The antibody Fv covered a patch of strands and loops on a retropepsin-like aspartic protease from Prevotella, possibly one domain of a larger protein. The patch joined the target's N-terminal segment, a pair of glutamates and a stretch near the C-terminus.

Target: MIFPLHTGLVKAGMPLIISSKGPNKEIKNLCFLIDTGSTHNILFSYVYEFVKDDIKPLNTQNNLMGFEGKSQQGKMVEVNLSFEEKDYKIPMVIIDANAAMEKIHKDCGIQIHGILGMSFLLEHHWTLDFKNYIVTDETEQKEK

Starting Fv: VH: QVQLQESGPGLVAPSQSLSITCTVSGFYSEFHVYNWVRQPPGKGLEWLGMIDLDGDEIYNSALKSRLSISKDNSKSQVFLKMNSLHTDDTARYYCARDRSMALYYWGQGTTLTVSS VL: DIVLTQSPASLSASVGETVTITCRASGNIDKFVAWYQQKQGKSPQLLVYYASRLADGVPSRFSGSGSGTQYSLKINSLQPEDFGSYYCQHHNRFTGTFGGGTKLEIK

Predicted starting complex, target first:
């Protein structure tokens, strides 16, 4: 997979990637900030409220470490997403950042639904290419 | 599944303008990259340009002065305009959508004939 | 502006043979090369993207290679359905230039 990044948003420090399939048929295009400064993948609580019947909670809680080293507990869910035509099952922490996301939407016209953090990038070996404004994954060649 | 279908006028006189519509079904997103490609009879493929996920238009430099690409996200449509037509613009015109920096999804194309 | 020189312009080969088509760029294109097959009267179909990655459903007898300014498409053990036209393309976020094409014929 090679996925294009929005050039203007990369220059603004917001590398976004957009799903081709969401957790239900009515929500297809979920927009994620790629954030190497986040350990965890995040689904914002306002998005969760729209899709919660179509995603399953995980039986674990995740302790979130802030900059100060304090932990917080967040509800974990597994979200099924596609980027292009590759499917992913992504463990995500539900976070209430609705006021901050609404401010970004008002100021920049961009609605962000969650964050893909280092756990996702390391697991799937994504390469961020800011020279060419793309993301590449590790794709095996098909053999017969 | 993603399907692209081009529709256009078929026959146009020289010096007039072309407008071709690409209608996308299955899956359309404003964050997809759409391309226009033409092929004169018996000749090779010529890339005309694209509209990217930023809404920026990038054109074949040789044709840039005559081309305009636009889209209507609410209708799942991409448009090609070409001005000042001449007989050398006779070709089959394709729309194509990117996947992984390649033209993965192609329409069937629509034929334009430029003739008096 | 990058110019692609595709060679040969036409090629005759028999079923079971192995053929190689080349695409040379006027400058470094960083593996942003795709290969397409076009059969008579049909739309092009993607074979290879990013120089060497096979598109979904493409038989493993097709392979792409290259770096920098030189790229090639190899077809091992030609089948009857492989005859047609082949195009290379340099396509990234800034351009989509095609090579001149190669017509692959029986005999």
């Amino acid at each position: 997979m090679i996925f294009p990044l929005h050039t203007g948003l990369v220059k603004a420090g917001m590398p976004l990637i957009i799903s081709s399939k969401g957790p239900n048929k009515e929500i297809k295009n979920l927009c994620f900030l790629i954030d190497t400064g986040s350990t965890h993948n995040i689904l914002f609580s306002y998005v969760y409220e729209f899709v919660k019947d179509d995603i399953k909670p995980l039986n674990t809680q995740n302790n979130l470490m802030g900059f100060e080293g304090k932990s917080q507990q967040g509800k974990m869910v597994e979200v099924n997403l596609s980027f292009e035509e590759k499917d992913y099952k992504i463990p995500m922490v539900i976070i209430d950042a609705n006021a901050a996301m609404e401010k970004i939407h008002k100021d920049c016209g961009i609605q962000i639904h969650g964050i893909l953090g280092m756990s996702f990038l390391l697991e799937h070996h994504w390469t961020l290419d800011f020279k060419n404004y793309i993301v590449t994954d590790e794709t095996e060649q098909k053999e017969k | 599944q993603v399907q692209l279908q081009e529709s256009g006028p078929g026959l146009v006189a020289p010096s007039q303008s072309l407008s071709i519509t690409c209608t996308v079904s299955g899956f359309y997103s404003e964050f997809h990259v759409y391309n226009w490609v033409r092929q004169p009879p018996g000749k090779g493929l010529e890339w005309l340009g694209m509209i990217d996920l930023d809404g920026d238009e990038i054109y074949n430099s040789a044709l840039k002065s005559r081309l305009s690409i636009s889209k209507d996200n609410s209708k799942s449509q991409v448009f090609l305009k070409m001005n000042s037509l001449h007989t050398d613009d006779t070709a089959r015109y394709y729309c194509a959508r990117d996947r992984s920096m390649a033209l993965y999804y192609w329409g069937q194309g629509t034929t334009l004939t430029v003739s008096s | 502006d990058i110019v692609l020189t595709q060679s040969p312009a036409s090629l005759s080969a028999s079923v079971g043979e192995t053929v190689t088509i080349t695409c040379r760029a006027s400058g470094n294109i960083d593996k942003f090369v795709a290969w397409y097959q076009q059969k008579q009267g049909k739309s092009p179909q993607l074979l290879v993207y990013y120089a060497s990655r096979l598109a979904d459903g493409v038989p493993s007898r097709f392979s792409g290679s290259g770096s920098g300014t030189q790229y090639s498409l190899k077809i091992n053990s030609l089948q009857p359905e492989d005859f047609g036209s082949y195009y290379c393309q340099h396509h990234n976020r800034f351009t989509g230039t095609f090579g001149g094409g190669t017509k692959l014929e029986i005999k």

Every structure and outcome here came from computation, and no binding was measured. Numbering is sequential along each chain. Binder residues are marked VH or VL, and unmarked residues are the target's. Each variant was compared with the parent sequence, the best design up to that point.

## Variant 1

VH Ser29Phe, VL Phe32Val and VL Phe94Met altered a serine that grazed Asn29, a ring lying against Asn132 and Ile134, and another against Tyr133. Predicted affinity fell steeply. No reliable pose emerged, so the loss of aromatic packing was only a possible cause.

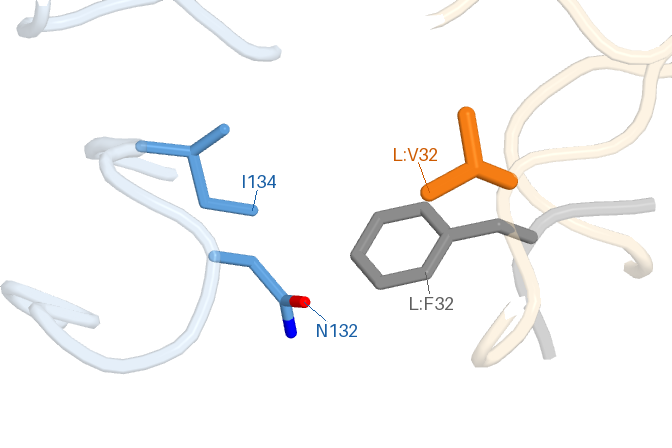
VL Phe32Val beside Asn132 and Ile134, with the old side chain gray, the new one orange and target residues blue. Each close-up shows one of several predicted models, with close polar atoms joined by dashes; the text follows the consensus of the predictions, so the two can differ.

## Variant 2

This variant combined VH Leu53Trp, VH Arg99Thr and VL Ala55Pro. The leucine had rested on Pro4 and His6, the arginine formed a salt bridge with Glu85, and the alanine made no lasting contact. The set was computed to be strongly unfavorable. The pose shifted, the tryptophan traded Pro4 for Ile18, and the threonine only brushed Glu84 and Glu85. Added bulk and lost charge may both have contributed.

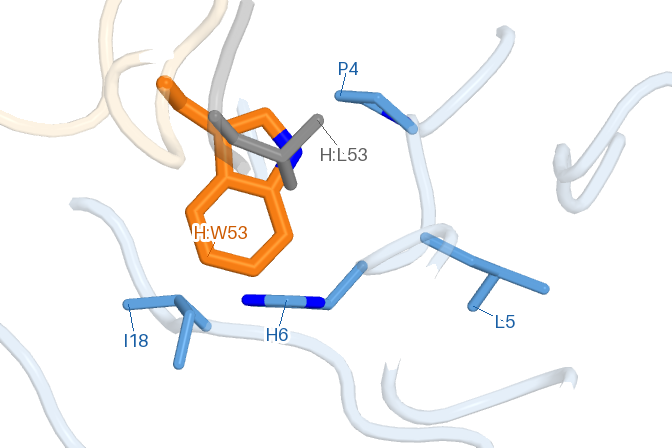
VH Leu53Trp with Pro4, Leu5, His6 and Ile18.

## Variant 3

VL Arg53His and VL Arg93Leu came with VL Ala55Leu, at a noncontacting position. VL Arg53 had paired with Asp137 and touched Thr139, while VL Arg93 lay on Pro4 and hydrogen-bonded to Thr7 and the backbone of Leu5 and Tyr133. These changes were expected to hurt. The histidine merely grazed Glu138, and VL Leu93 packed against Pro4 and Tyr133 without hydrogen bonds. Nonpolar contact apparently did not make up for the arginines' polar bonds.

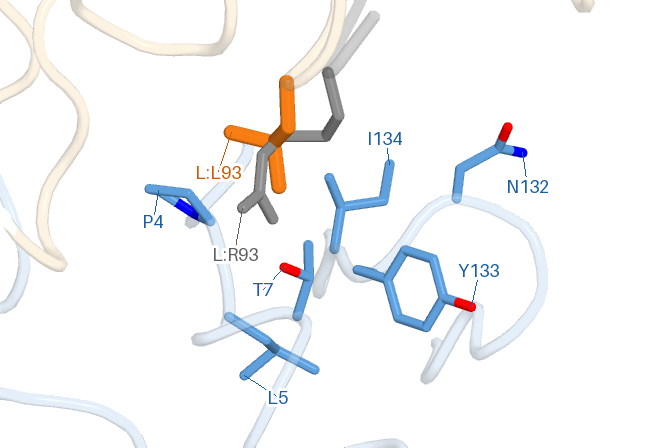
VL Arg93Leu near Pro4, Leu5, Thr7 and Tyr133.

## Variant 4

VH Tyr28Asn and VH Ser29Tyr, at positions with little or no contact, joined VH Ser100Tyr. VH Ser100 had fitted against Met1 and Ile2, hydrogen-bonding to the Ile2 backbone. Predicted affinity dropped sharply. VH Asn28 reached Lys28, but VH Tyr100 kept only Met1, and salt bridges to Glu84 and Asp137 disappeared elsewhere. The ring may have been too large to sit close to Ile2.

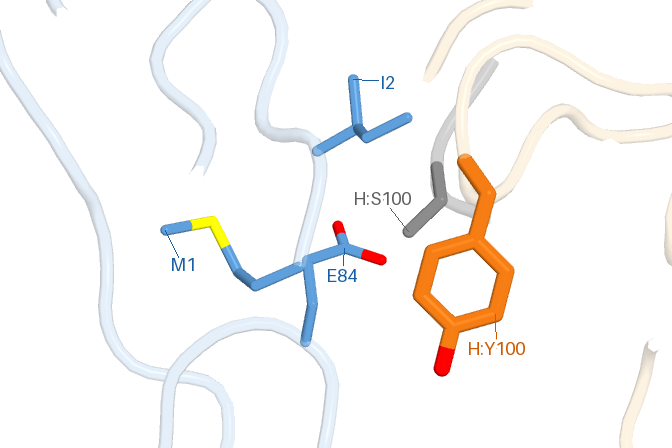
VH Ser100Tyr with Met1, Ile2 and Glu84.

## Variant 5

VH Glu30Pro, VH Leu103Met and VL His91Gln replaced residues without steady target contact. Together they were predicted to be harmless but no improvement, and the parent sequence stayed. The new residues also kept clear of the target. Salt bridges from VH Arg97 and VH Arg99 vanished while the latter gained a bond to the Glu84 backbone, suggesting some flexibility around the glutamates.

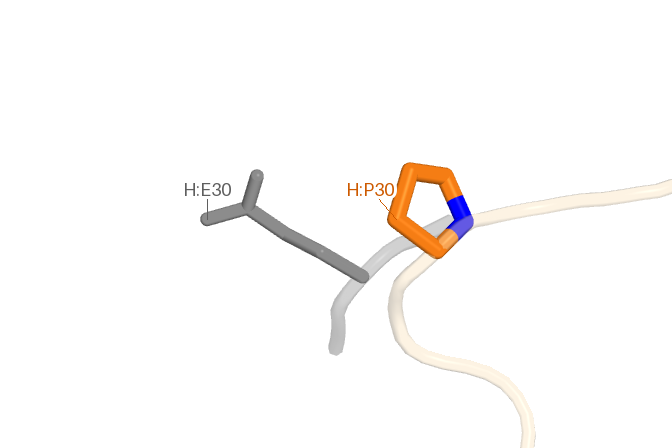
VH Glu30Pro, with no target residue close enough to draw.

## Variant 6

VH Asp54Glu, VH Leu103Met and VL Phe94Tyr were tried together. The aspartate had hydrogen-bonded to His6 and Thr7, the leucine had no steady partner, and the phenylalanine touched Tyr133. Predicted affinity rose, and all three changes entered the parent sequence.

VH Glu54 retained packing on His6 and the Thr7 backbone bond, whereas VL Tyr94 lost steady contact. Elsewhere, bonds from VH Arg99 and VH Ser100 to Glu84 appeared as two salt bridges went, and VL Tyr49 settled against Met1. A closer overall fit was plausible, but no single change could be credited.

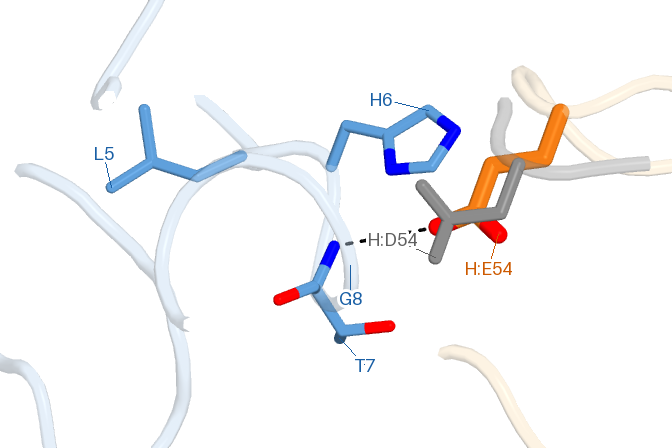
VH Asp54Glu beside Leu5, His6, Thr7 and Gly8.

## Variant 7

The changes were VH Phe31Leu, VH Ser100Gly and VH Tyr105Arg. The phenylalanine had covered Ile18 and Asn29, the serine linked Met1, Ile2 and Glu84, and the tyrosine hydrogen-bonded to Glu85. The combination was predicted to be very harmful and gave no dependable pose. Disturbing three contact sites at once may have been too much, even with a positive charge offered to Glu85.

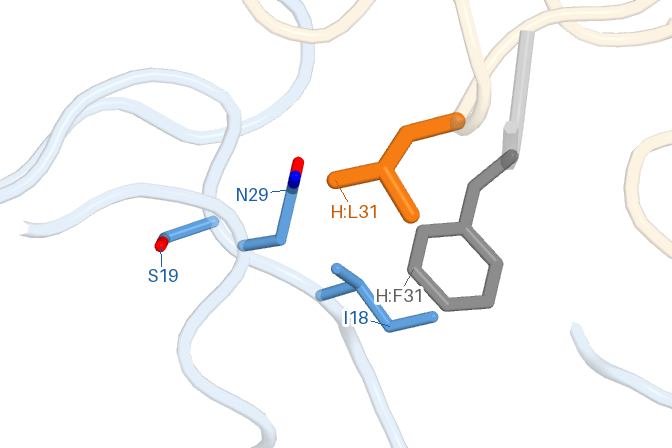
VH Phe31Leu, overlaid on the parent pose, with Ile18, Ser19 and Asn29.

## Variant 8

VH Ser100Asp, VL Tyr49Arg and VL Tyr50Phe altered three residues in contact with Ile2. VL Tyr49 also packed and hydrogen-bonded at Met1, and VL Tyr50 touched Ile134. The result was computed to be highly unfavorable. The aspartate kept the Ile2 backbone bond but sat near Glu84, the arginine scarcely reached Met1 and Glu140, and the phenylalanine retained only Ile2. Charge repulsion and thinner packing were likely causes.

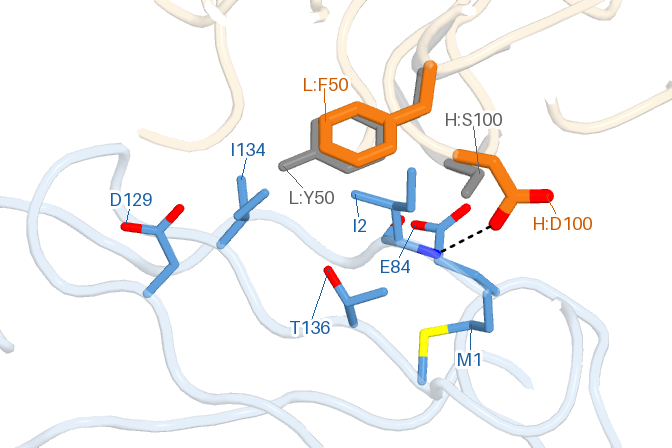
VH Ser100Asp and VL Tyr50Phe with Met1, Ile2, Glu84 and Ile134.

## Variant 9

VH His32Ser and VH Asp52Asn, both without steady contacts, accompanied VH Arg99Lys. The arginine had lain against Met1 and Glu85 and bonded to the backbone of both glutamates. This set was expected to help and was carried into the parent sequence. The lysine kept the packing without those bonds, and the other two residues still had no partner. The contacts did not explain the gain.

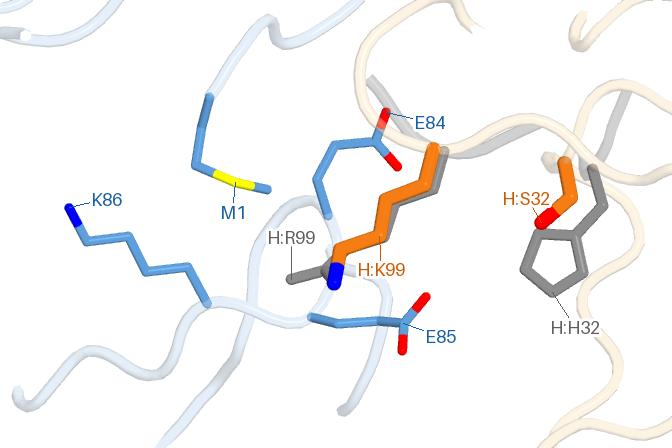
VH Arg99Lys and VH His32Ser, shown with Met1, Glu84, Glu85 and Lys86.

## Variant 10

VH Leu53Met, VH Ser100Met and VL Arg93Phe replaced the leucine on Pro4 and His6, the serine at Ile2, and the arginine bonded to the Leu5 and Tyr133 backbone. Predicted affinity fell a long way. VH Met53 moved to Thr7 and Ile18, VH Met100 lost Ile2, and VL Phe93 packed on Pro4, His6 and Tyr133. VH Glu54 also lost its Thr7 backbone bond. New packing seemed a poor substitute for hydrogen bonds to the target's main chain.

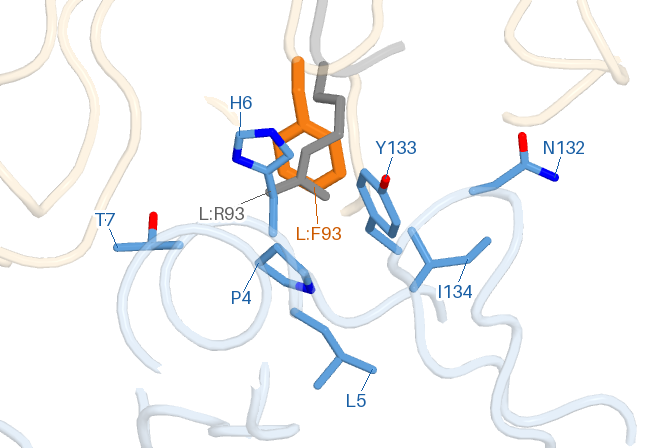
VL Arg93Phe near Pro4, Leu5, His6 and Tyr133.

## Variant 11

VH Lys99Arg reversed an earlier change at the residue touching Met1 and Glu85, alongside VL Thr95Ser and VL Gly96Ser at noncontacting positions. The effect was computed to be about neutral, leaving the parent sequence in place. The arginine regained its backbone bonds to Glu84 and Glu85, and neither serine engaged the target. Either long, basic residue seemed acceptable, hinting that the gain in variant 9 owed something to its other changes.

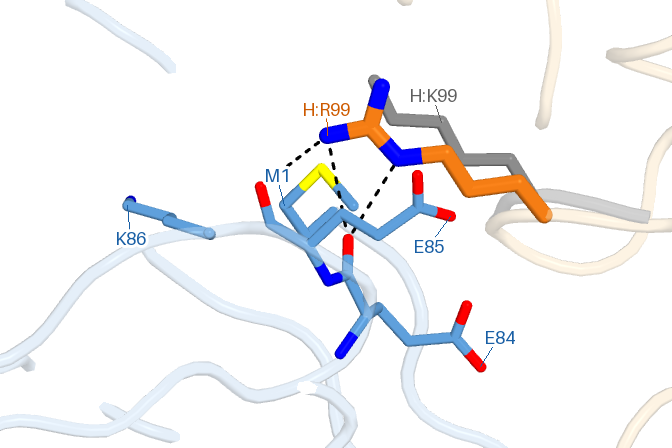
VH Lys99Arg with Met1, Glu84, Glu85 and Lys86.

## Variant 12

VH Tyr105Met, VL Asp30Glu and VL Phe32Leu changed the partners of Glu85, of Lys131, and of Asn132 and Ile134, respectively. They were expected to hurt badly. VL Glu30 preserved the salt bridge to Lys131, but the methionine lost Glu85 and the leucine no longer reached Ile134. The missing rings and the tyrosine's hydrogen bond were the likelier explanation.

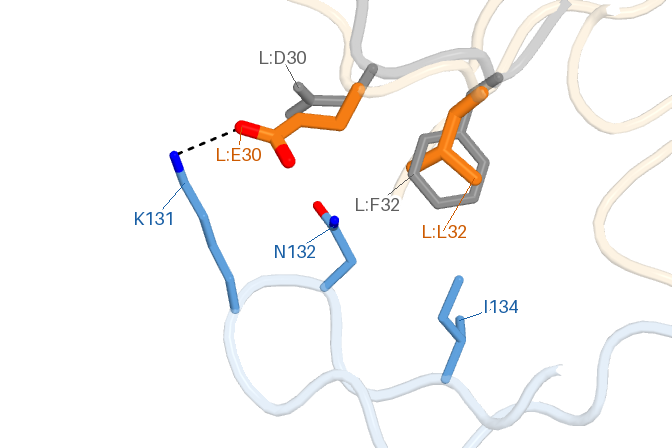
VL Asp30Glu and VL Phe32Leu beside Lys131, Asn132 and Ile134.

## Variant 13

Here VH Leu53Phe met VH Lys99Tyr and VL Tyr49Leu. The old residues had touched Pro4 and His6, Met1 and Glu85, and Met1 and Ile2, in that order. Predicted affinity plunged, and the complex could not be placed with confidence. Crowding at Pro4, lost charge near Glu85 and weaker cover of Met1 were all possible reasons.

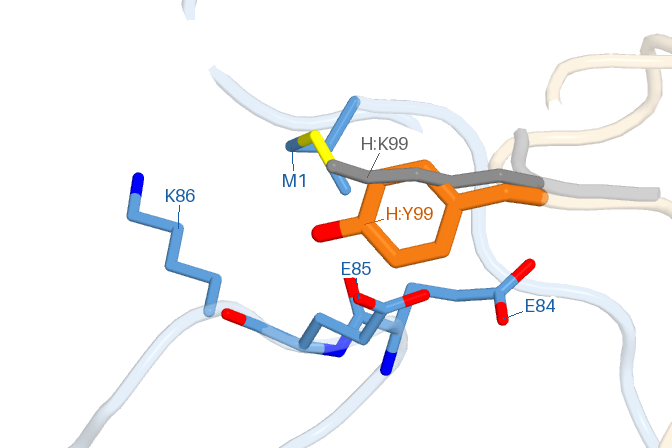
VH Lys99Tyr, overlaid on the parent pose, with Met1, Glu84, Glu85 and Lys86.

## Variant 14

VH Phe27Leu, VL Arg93Leu and VL Tyr94Asn replaced a ring on Ser20, the hydrogen-bond donor to Leu5 and Tyr133, and a tyrosine without steady contact. This variant was predicted to be markedly harmful. Both leucines only skimmed the target, the asparagine found no partner, and VH Leu53 lost His6. Again, a nonpolar residue could not supply the backbone bonds of VL Arg93, which probably contributed.

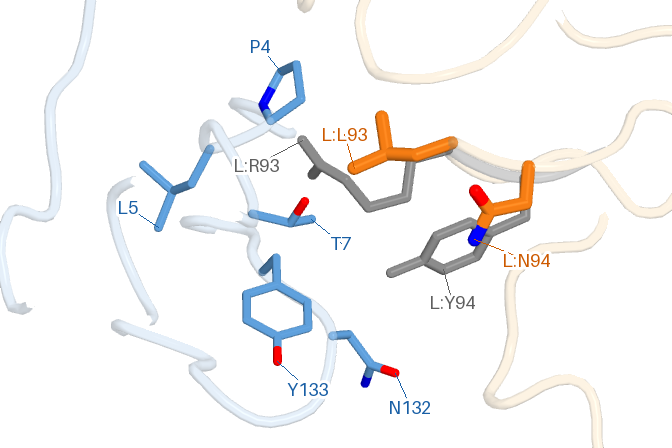
VL Arg93Leu and VL Tyr94Asn near Pro4, Leu5, Thr7 and Tyr133.

## Variant 15

VH Arg97Ile, VL Phe32Lys and VL Tyr50Arg altered a salt-bridge partner of Glu85, the ring on Asn132 and Ile134, and the ring on Ile2 and Thr136. The changes were computed to be severely unfavorable, with no trustworthy pose. Placing charges against isoleucines while removing one beside a glutamate probably mismatched both surfaces.

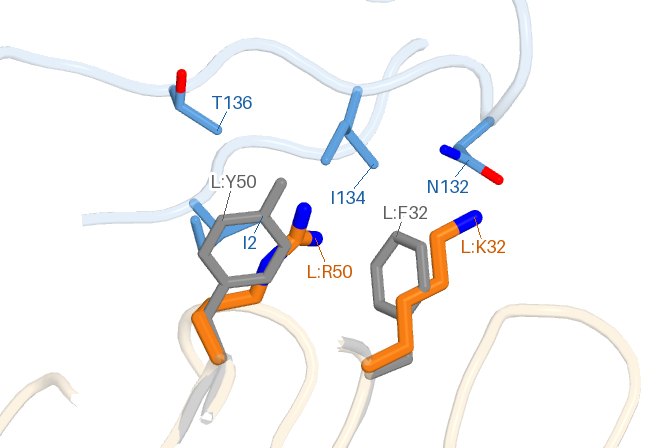
VL Tyr50Arg and VL Phe32Lys, overlaid on the parent pose, with Ile2, Asn132, Ile134 and Thr136.

## The best design

Variant 9 was the best overall, with a confidently modelled interface and predicted binding far above the start. It carried VH His32Ser, VH Asp52Asn, VH Asp54Glu, VH Arg99Lys, VH Leu103Met and VL Phe94Tyr.

Final Fv: VH: QVQLQESGPGLVAPSQSLSITCTVSGFYSEFSVYNWVRQPPGKGLEWLGMINLEGDEIYNSALKSRLSISKDNSKSQVFLKMNSLHTDDTARYYCARDKSMAMYYWGQGTTLTVSS VL: DIVLTQSPASLSASVGETVTITCRASGNIDKFVAWYQQKQGKSPQLLVYYASRLADGVPSRFSGSGSGTQYSLKINSLQPEDFGSYYCQHHNRYTGTFGGGTKLEIK

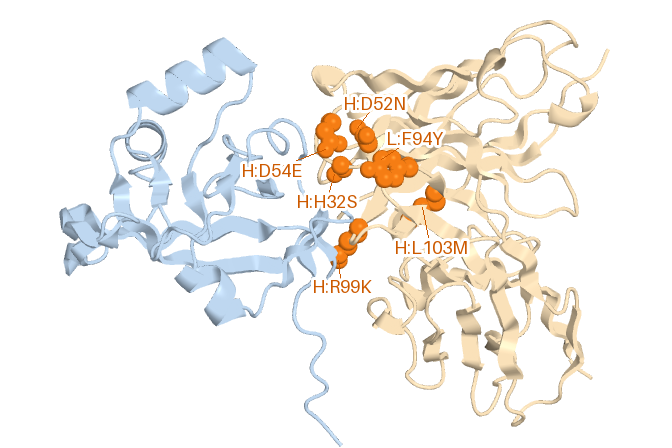
The final complex, with the target pale blue, the binder pale orange and side chains that differ from the start as orange spheres.

Since changes always came in groups, preferences at single positions remained inferences. The predictions favored covering Met1, Ile2 and Ile134 with aromatic rings at VL 32, VL 49 and VL 50, supported by VH Met101, which was never varied. Around that center they favored serine at VH 100 and arginine at VL 93 for bonds to the target's backbone, leucine at VH 53 on Pro4 and His6, and glutamate at VH 54 by Thr7. Glu85 was best met by VH Arg97, lysine or arginine at VH 99, and VH Tyr105. At the rim, VL Arg53 and VL Asp30 complemented Asp137 and Lys131, while VH Phe27 and VH Phe31 covered Ser20 and Ile18.

The predictions argued against bulk at VH 53 or VH 100, an acid next to Glu84, charges on the isoleucine patch, and trading backbone hydrogen bonds for hydrophobic contact.